The starting design is a 125-residue nanobody directed at SWR1-complex protein 7 from Saccharomycetaceae.

Target sequence: MEYKYNVTLLLLQVVLHRQQELAHQDKTLSQISLLREPVVDTAVLERFSAHRVVRLYAPELCGLRLEELQAVVREVFARGLAGSAEDTPVTLITLANHYYRLRVQELELQELPKLKELMESAAGLRT

Starting nanobody: AVQLQASGGGFVQPGGSLRLSCAASGFTRLISAMGWFRQAPGKEREFVSAIRRSSGSTYYADSVKGRFTISRDNSKNTVYLQMNSLRAEDTATYYCAAKLPLLGPSLRTGEFGYWGQGTQVTVSS

Backbone model:
């Protein structure tokens, strides 16, 4: 099954929310550092693995170990903002925006034609 | 986190055949696709073939369709490239690559995060 950009975006959102919690709990932690080098802990793993979007679109990822999820997040950061603005720093926020844009494109290319076809089939009571 | 071991290269005459193998180890559950790329001297690395882990769907560059076949073993951790009807222009270093999940559906070079050492294929009379 092809992975949808919504699963990647979800992962980034779960990680981002966790960094906000960690920074709130420990005021000595730098929010900027957490955005650039996030902590991926068991809370992230549990929330990601249990999420309905993962179960529906990427069920093979429900059984990851923590170190495997950490490797995925590192790879997402290493690939960065490929094809995007040249000077943008790689952070959780810029990555989430990047994958959001990719998700919009995915919907326009893959789902809108399906919706149009469905609408035409329904209106094909049409003539 | 994923290690790839490619083998099976060699010298062969035009029209001959070779079979490349690539075995993955480490975090193999992370692999969403495995494939082959090649690089001739002075050229950029180019896509040859890939197979998606879950679906088994296969993909080929136009230049190799009908001559090359990608397949996998039952574990899905070893892939093979059967290369038939080899030509001089197939001469290159062949690299096995693995793609992690969540980077999107593309099979472009930049989407593959793990690479083997490469194995030389030389097609010459």

Residues are numbered sequentially along each chain, not by an antibody scheme. All structures and outcomes here are computed, and none has been confirmed by experiment.

The nanobody's CDR1 lies along a target helix. Its Phe27 rests on target Glu67, Glu68 and Ala71, its Arg29 forms a salt bridge with Glu68, and its Leu30 meets Glu68 and Val72. In CDR2, Arg52 pairs with target Glu2. CDR3 supplies a hydrophobic stretch from Leu100 to Leu103, with Leu102 reaching among target Tyr3, Val7, Thr8, Leu61 and Val72.

Each candidate makes one nanobody edit to the working design, meaning the best design so far, and is compared with it.

## Leu30 to Ala

Would changing Leu30 to Ala disrupt binding to the target?

Prediction: Yes, modelled binding weakens. This CDR1 leucine lies against target Glu68 and Val72, whereas the alanine candidate cannot be placed reliably. A methyl group is probably too short to cover that part of the helix. Leu30 stays.

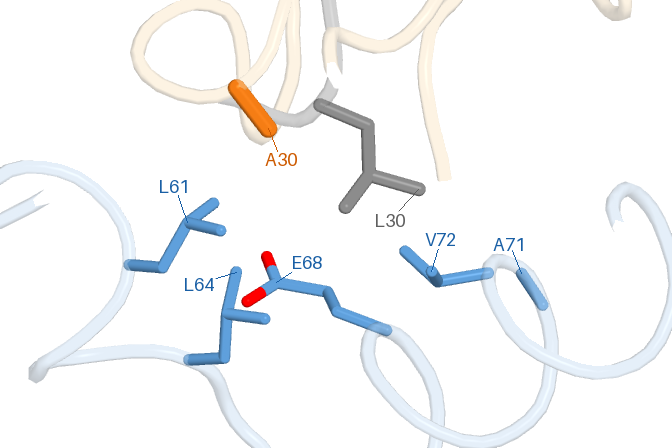
Leu30 to Ala near target Glu68 and Val72, with the old side chain gray, the new one orange and target residues blue. In every panel, a dashed line is a polar contact in that particular model; the text follows the consensus of the predictions, so the two can differ.

## Leu100 to Ala

Could you tell me whether Leu100 to Ala is likely to hurt the interaction?

Prediction: No, it should actually help. Both side chains touch target Glu75 from CDR3, and nearby binder Leu103 gives up its own contact with that glutamate. Less hydrophobic bulk beside a charged group may be favorable, though no new contact explains the gain. Ala100 enters the working design.

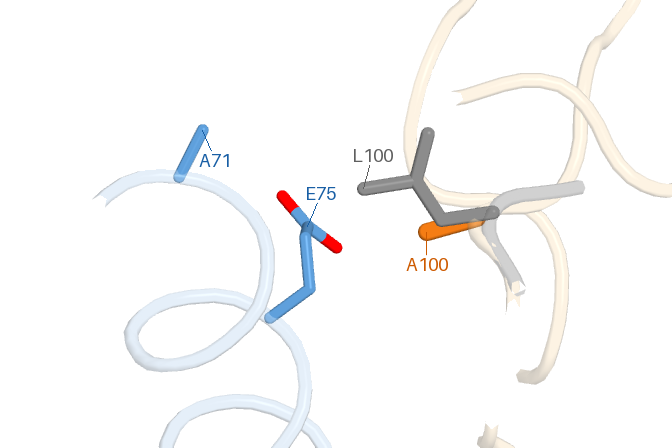
Leu100 to Ala beside target Ala71 and Glu75.

## Ala33 to Thr

Is the Ala33 to Thr candidate a poorer binder than the working design?

Prediction: No, it is expected to bind about equally well. Neither residue keeps a consistent contact with the target from this CDR1 position, so threonine's hydroxyl seems to have little to offer. Ala33 is retained.

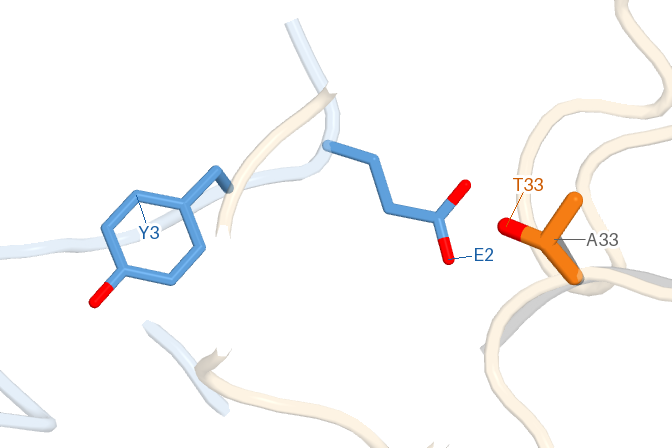
Ala33 to Thr, shown with target Glu2 and Tyr3.

## Ser32 to Arg

How does predicted affinity change with Ser32 to Arg?

Prediction: It falls sharply. The CDR1 serine only grazes target Glu2 and Tyr3, and with arginine no dependable binding arrangement emerges. A positive charge might look attractive near Glu2, but there may be too little room for a long side chain. Ser32 stays.

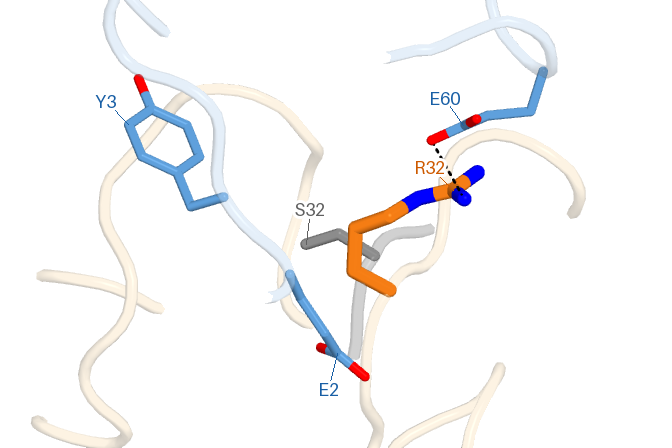
Ser32 to Arg with target Glu2, Tyr3 and Glu60.

## Leu102 to Asn

Would Leu102 to Asn disrupt binding?

Prediction: Yes, computed binding is severely disrupted. The CDR3 leucine nestles against target Val7, Thr8 and Leu61, and its backbone hydrogen-bonds to Thr8. With asparagine, the nanobody's placement becomes uncertain. A polar amide is probably a poor match for this largely hydrophobic patch, and the edit is dropped.

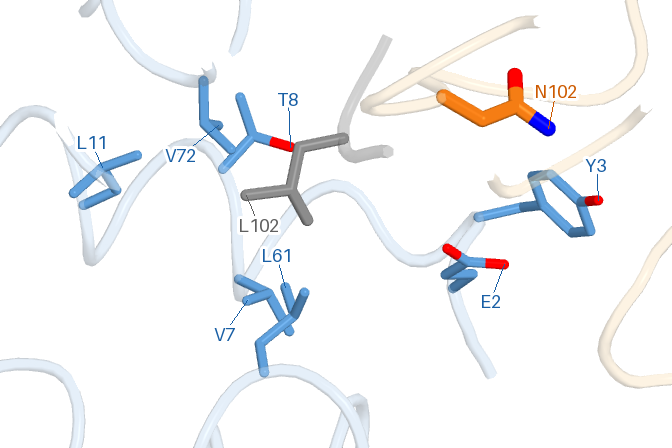
Leu102 to Asn, laid onto the earlier design's pose, among target Val7, Thr8, Leu61 and Val72.

## Pro101 to Ile

Is Pro101 to Ile likely to hurt the interaction with the target?

Prediction: No, it should help a great deal. Proline at this CDR3 position touches target Leu61, while isoleucine keeps that contact and also reaches Tyr3 and Val72. Its branched side chain plausibly fills more of the hydrophobic patch occupied by binder Leu102. Ile101 joins Ala100 in the working design.

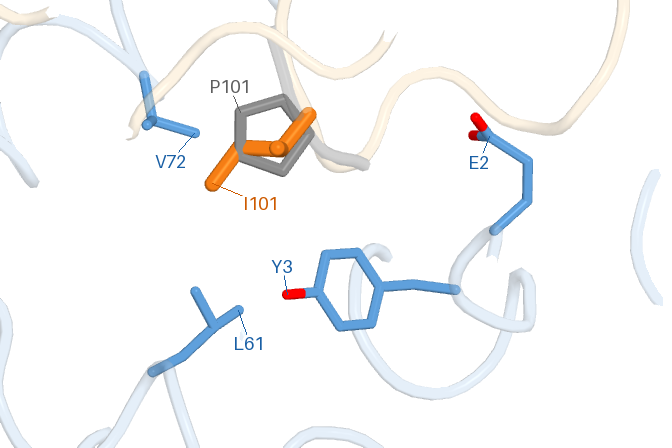
Pro101 to Ile among target Tyr3, Leu61 and Val72.

## Gly113 to Ala

Does Gly113 to Ala make a poorer binder than the working design?

Prediction: Yes, a far poorer one is expected. The CDR3 glycine skims target Glu75 and Arg79. Alanine presses against Glu75, and binder Glu111 gains a salt bridge with target Arg79. These added contacts do not explain the loss, which may reflect the loop's need for glycine's small size or backbone freedom. Gly113 remains.

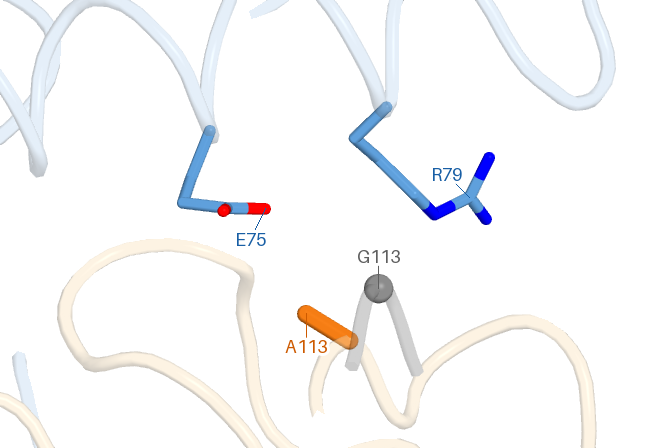
Gly113 to Ala beside target Glu75 and Arg79.

## Phe112 to Trp

What happens to predicted affinity with Phe112 to Trp?

Prediction: It holds roughly steady. Phenylalanine at this CDR3 position makes only glancing contact with target Arg79, and tryptophan hydrogen-bonds to it through the backbone. That bond does not use the larger ring, which appears to add little. The working design keeps Phe112.

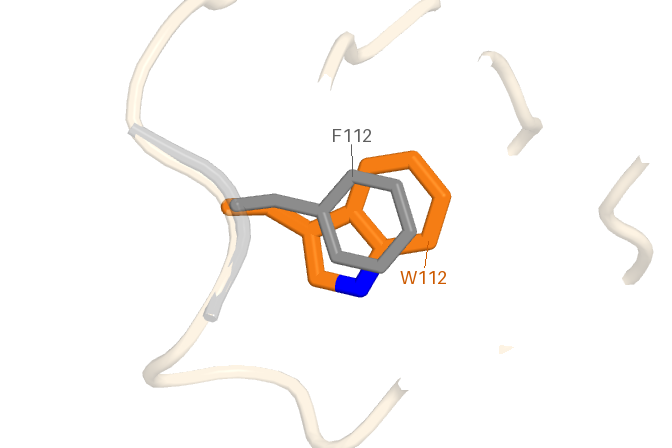
Phe112 to Trp, with no target residue close enough to be drawn.

## Leu30 to Phe

Would Leu30 to Phe disrupt binding to the target?

Prediction: Yes, modelled binding is much weaker. Leucine contacts target Glu68 and Val72, whereas the ring sits on Ala71 and Val72. Binder Arg29 loses touch with target Leu64, and binder Ile101 with target Leu61, although binder Tyr114 gains a hydrogen bond to target Glu75. The ring may unsettle the surrounding fit, and Leu30 stays.

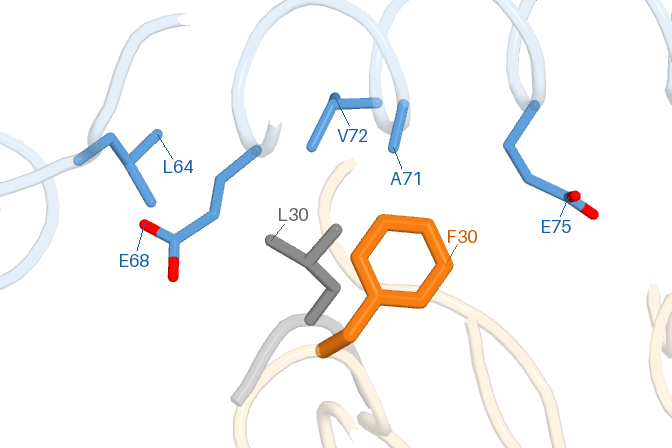
Leu30 to Phe with target Leu64, Glu68, Ala71 and Val72.

## Glu111 to Arg

Could you say whether Glu111 to Arg is likely to hurt the interaction?

Prediction: No, it should improve it. The CDR3 glutamate hardly reaches target Arg79, while arginine lies along Arg79 and Ala82 and hydrogen-bonds to target Tyr99. Binder Lys99 also gains a salt bridge with target Glu2. The benefit could come from removing the glutamate as much as from these contacts. Arg111 is carried forward with Ala100 and Ile101.

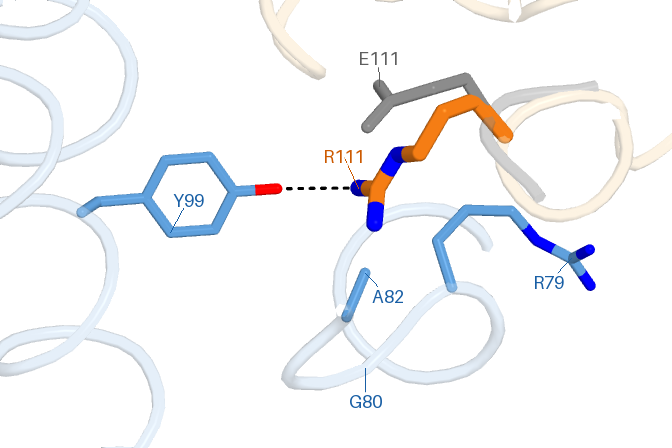
Glu111 to Arg near target Arg79, Ala82 and Tyr99.

## Leu30 to Tyr

Is the Leu30 to Tyr candidate a poorer binder than the working design?

Prediction: Yes, it is computed to be poorer. Tyrosine keeps leucine's contacts with target Glu68 and Val72 and adds Ala71. Binder Phe27, however, leaves Ala71 and picks up target Arg65. As with phenylalanine, a ring here seems to displace its neighbors. The edit is set aside.

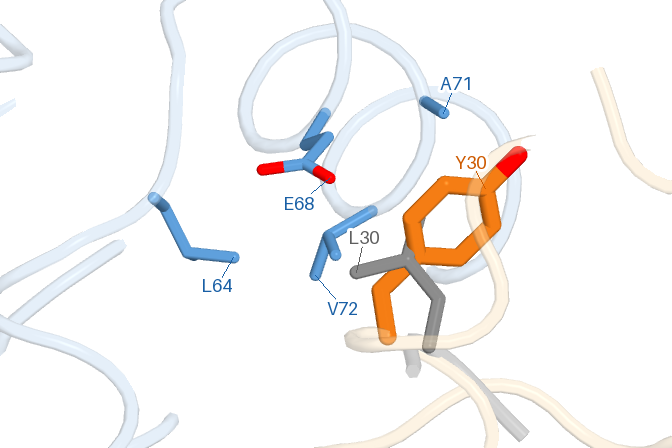
Leu30 to Tyr beside target Glu68, Ala71 and Val72.

## Leu102 to Gly

What change in predicted affinity follows from Leu102 to Gly?

Prediction: It drops steeply. Glycine preserves the backbone hydrogen bond to target Thr8 but loses the packing against Tyr3, Val7, Thr8, Leu61 and Val72. The nanobody shifts, and its Phe27 and Leu30 lose contacts too. Together with the asparagine result, this suggests that the hydrophobic side chain anchors the interface. Leu102 is kept.

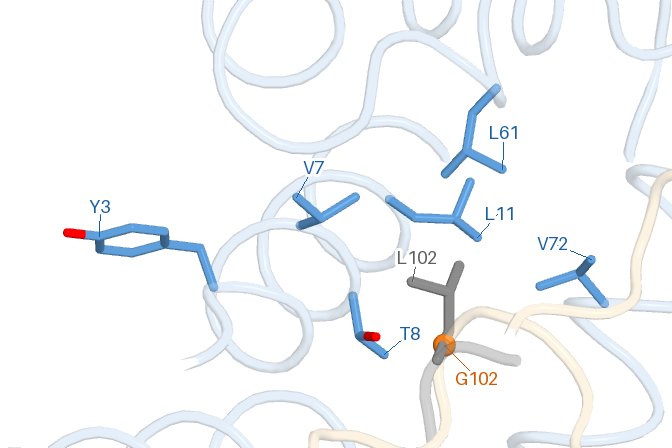
Leu102 to Gly among target Tyr3, Val7, Thr8, Leu61 and Val72.

## Gly113 to Phe

Would Gly113 to Phe disrupt binding?

Prediction: Yes, binding is expected to suffer badly. Phenylalanine rests on target Glu75 and Ala78, where glycine made little contact. Binder Arg111 loses its hydrogen bond to target Tyr99 and sits close to the like-charged Arg79, while binder Phe112 loses a backbone hydrogen bond to that same arginine. Since alanine also fares badly, this loop probably has trouble accommodating a side chain here. Gly113 stays.

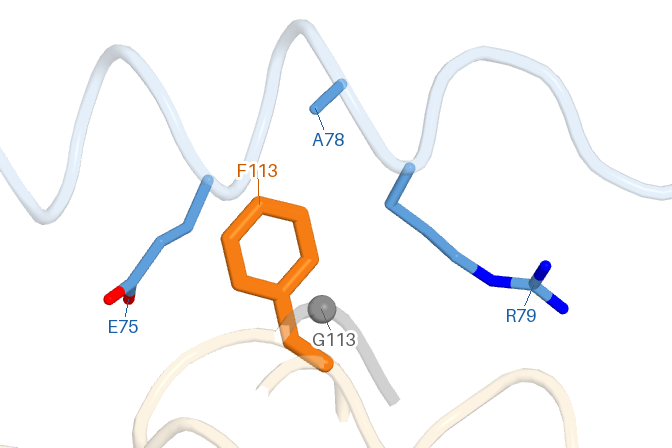
Gly113 to Phe with target Glu75, Ala78 and Arg79.

## Arg29 to Lys

Is Arg29 to Lys likely to hurt the interaction?

Prediction: No, it probably stays about the same. Lysine keeps this CDR1 position's salt bridge with target Glu68 and its packing against Leu64 and Glu68, but lacks the hydrogen bond to the Gly63 backbone. Elsewhere, binder Lys99 loses its salt bridge and binder Arg111 gains a hydrogen bond to the backbone of target Arg79. Either long, positive side chain seems adequate, and Arg29 remains.

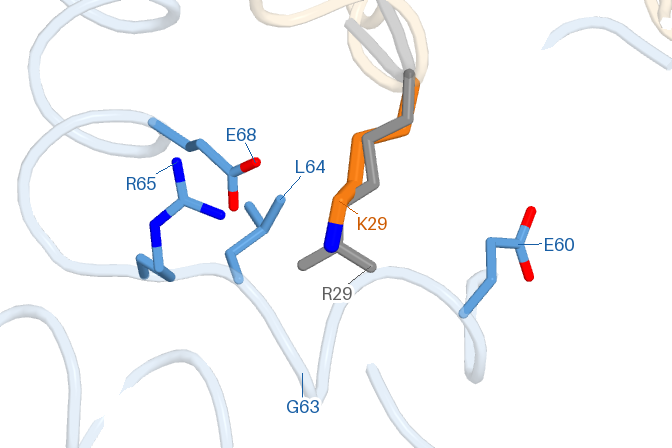
Arg29 to Lys near target Gly63, Leu64 and Glu68.

## Leu30 to Trp

Does Leu30 to Trp give a poorer binder than the working design?

Prediction: Yes, its modelled binding is weaker. Tryptophan leaves target Val72, spreads over Met1, Glu60, Leu61 and Leu64, and hydrogen-bonds to Glu68. Meanwhile, binder Arg29 and Ile101 lose their respective contacts with target Leu64 and Leu61. The large ring appears to gain surface at their expense, so leucine is retained.

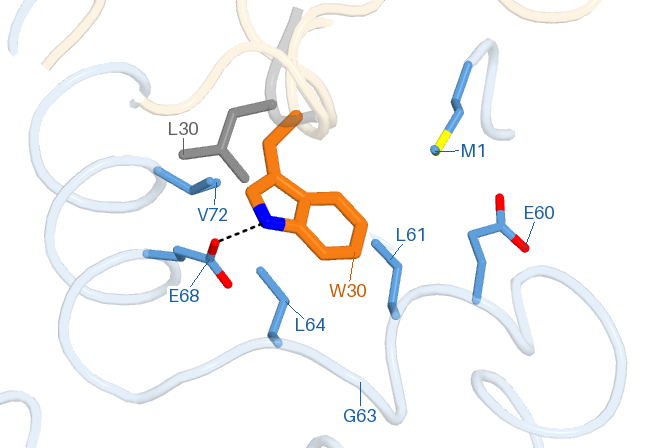
Leu30 to Trp among target Met1, Glu60, Leu61, Leu64 and Glu68.

## Ser32 to Tyr

How does predicted affinity respond to Ser32 to Tyr?

Prediction: It falls a long way. Serine brushes target Glu2, and tyrosine, for all its size, only brushes Glu2 and Tyr3. Binder Lys99 loses its salt bridge with target Glu2, and binder Arg111 comes away from target Arg79. As with arginine at this position, bulk seems to disturb how the nanobody sits. Ser32 stays.

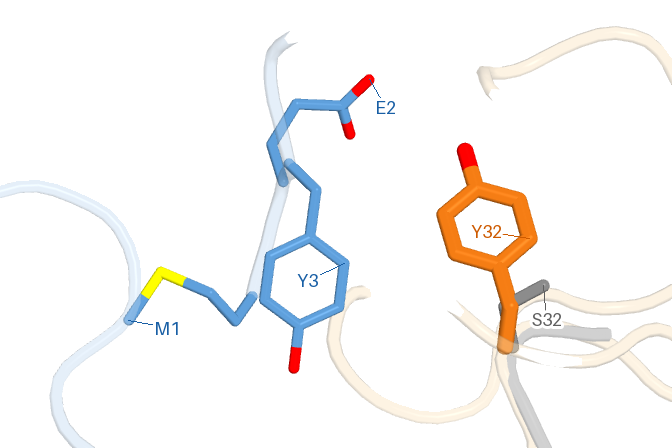
Ser32 to Tyr beside target Met1, Glu2 and Tyr3.

## Leu103 to Phe

Would Leu103 to Phe disrupt binding to the target?

Prediction: Yes, computed binding is greatly weakened. The CDR3 leucine fits against target Val76 and Arg79, and the phenylalanine candidate yields no trustworthy arrangement. Both residues are hydrophobic, so size or shape is the likely problem, though there are no reliable new contacts to confirm it. Leu103 is kept.

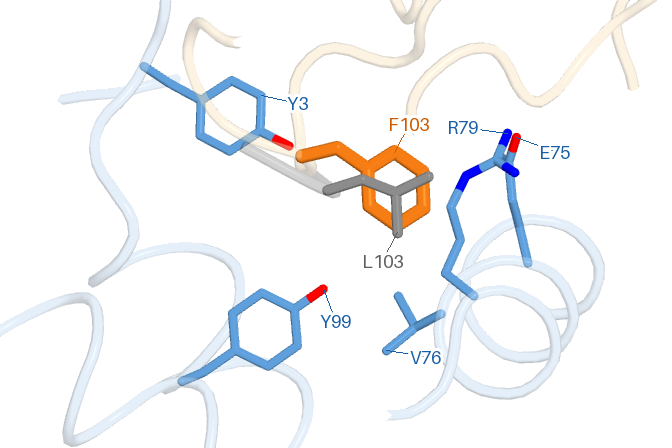
Leu103 to Phe with target Glu75, Val76 and Arg79.

## Arg111 to Leu

Could you tell me whether Arg111 to Leu is likely to hurt the interaction?

Prediction: No, it should be little changed. Leucine only skirts target Arg79 and Ala82 and cannot make arginine's hydrogen bond to target Tyr99. Those contacts therefore look dispensable, and the earlier gain may owe more to removing glutamate. The working design keeps Arg111.

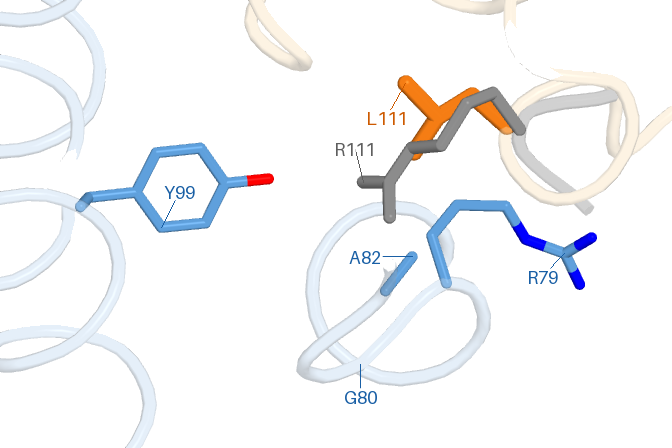
Arg111 to Leu near target Arg79, Ala82 and Tyr99.

## What does this target want from a binder?

The best design overall combines Leu100 to Ala, Pro101 to Ile and Glu111 to Arg. It is predicted to bind far better than the start, with a confidently modelled interface.

Final nanobody: AVQLQASGGGFVQPGGSLRLSCAASGFTRLISAMGWFRQAPGKEREFVSAIRRSSGSTYYADSVKGRFTISRDNSKNTVYLQMNSLRAEDTATYYCAAKAILLGPSLRTGRFGYWGQGTQVTVSS

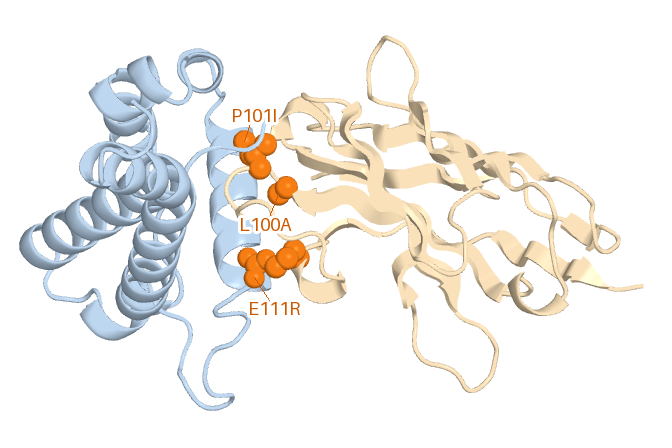
The whole final complex, with the target pale blue, the binder pale orange and the side chains that differ from the start as orange spheres.

The predictions favor a core of branched, aliphatic side chains. Binder Ile101 and Leu102 cover the target patch around Tyr3, Leu61 and Val72, flanked by binder Leu30 on target Glu68 and Val72 and binder Leu103 on target Val76 and Arg79.

Around that core, they favor alanine over leucine at binder position 100, serine over bulky residues at 32, and glycine at 113. Arginine and lysine serve about equally at 29, opposite target Glu68, while 111 does better with arginine than glutamate and accepts leucine as well. The edits at 33 and 112 make little difference.

The predictions argue against shrinking Leu30 or Leu102, making Leu102 polar, or placing aromatic rings at binder positions 30, 32, 103 or 113. On this surface, a side chain that fits without disturbing its neighbors tends to fare better than one that simply touches more of the target.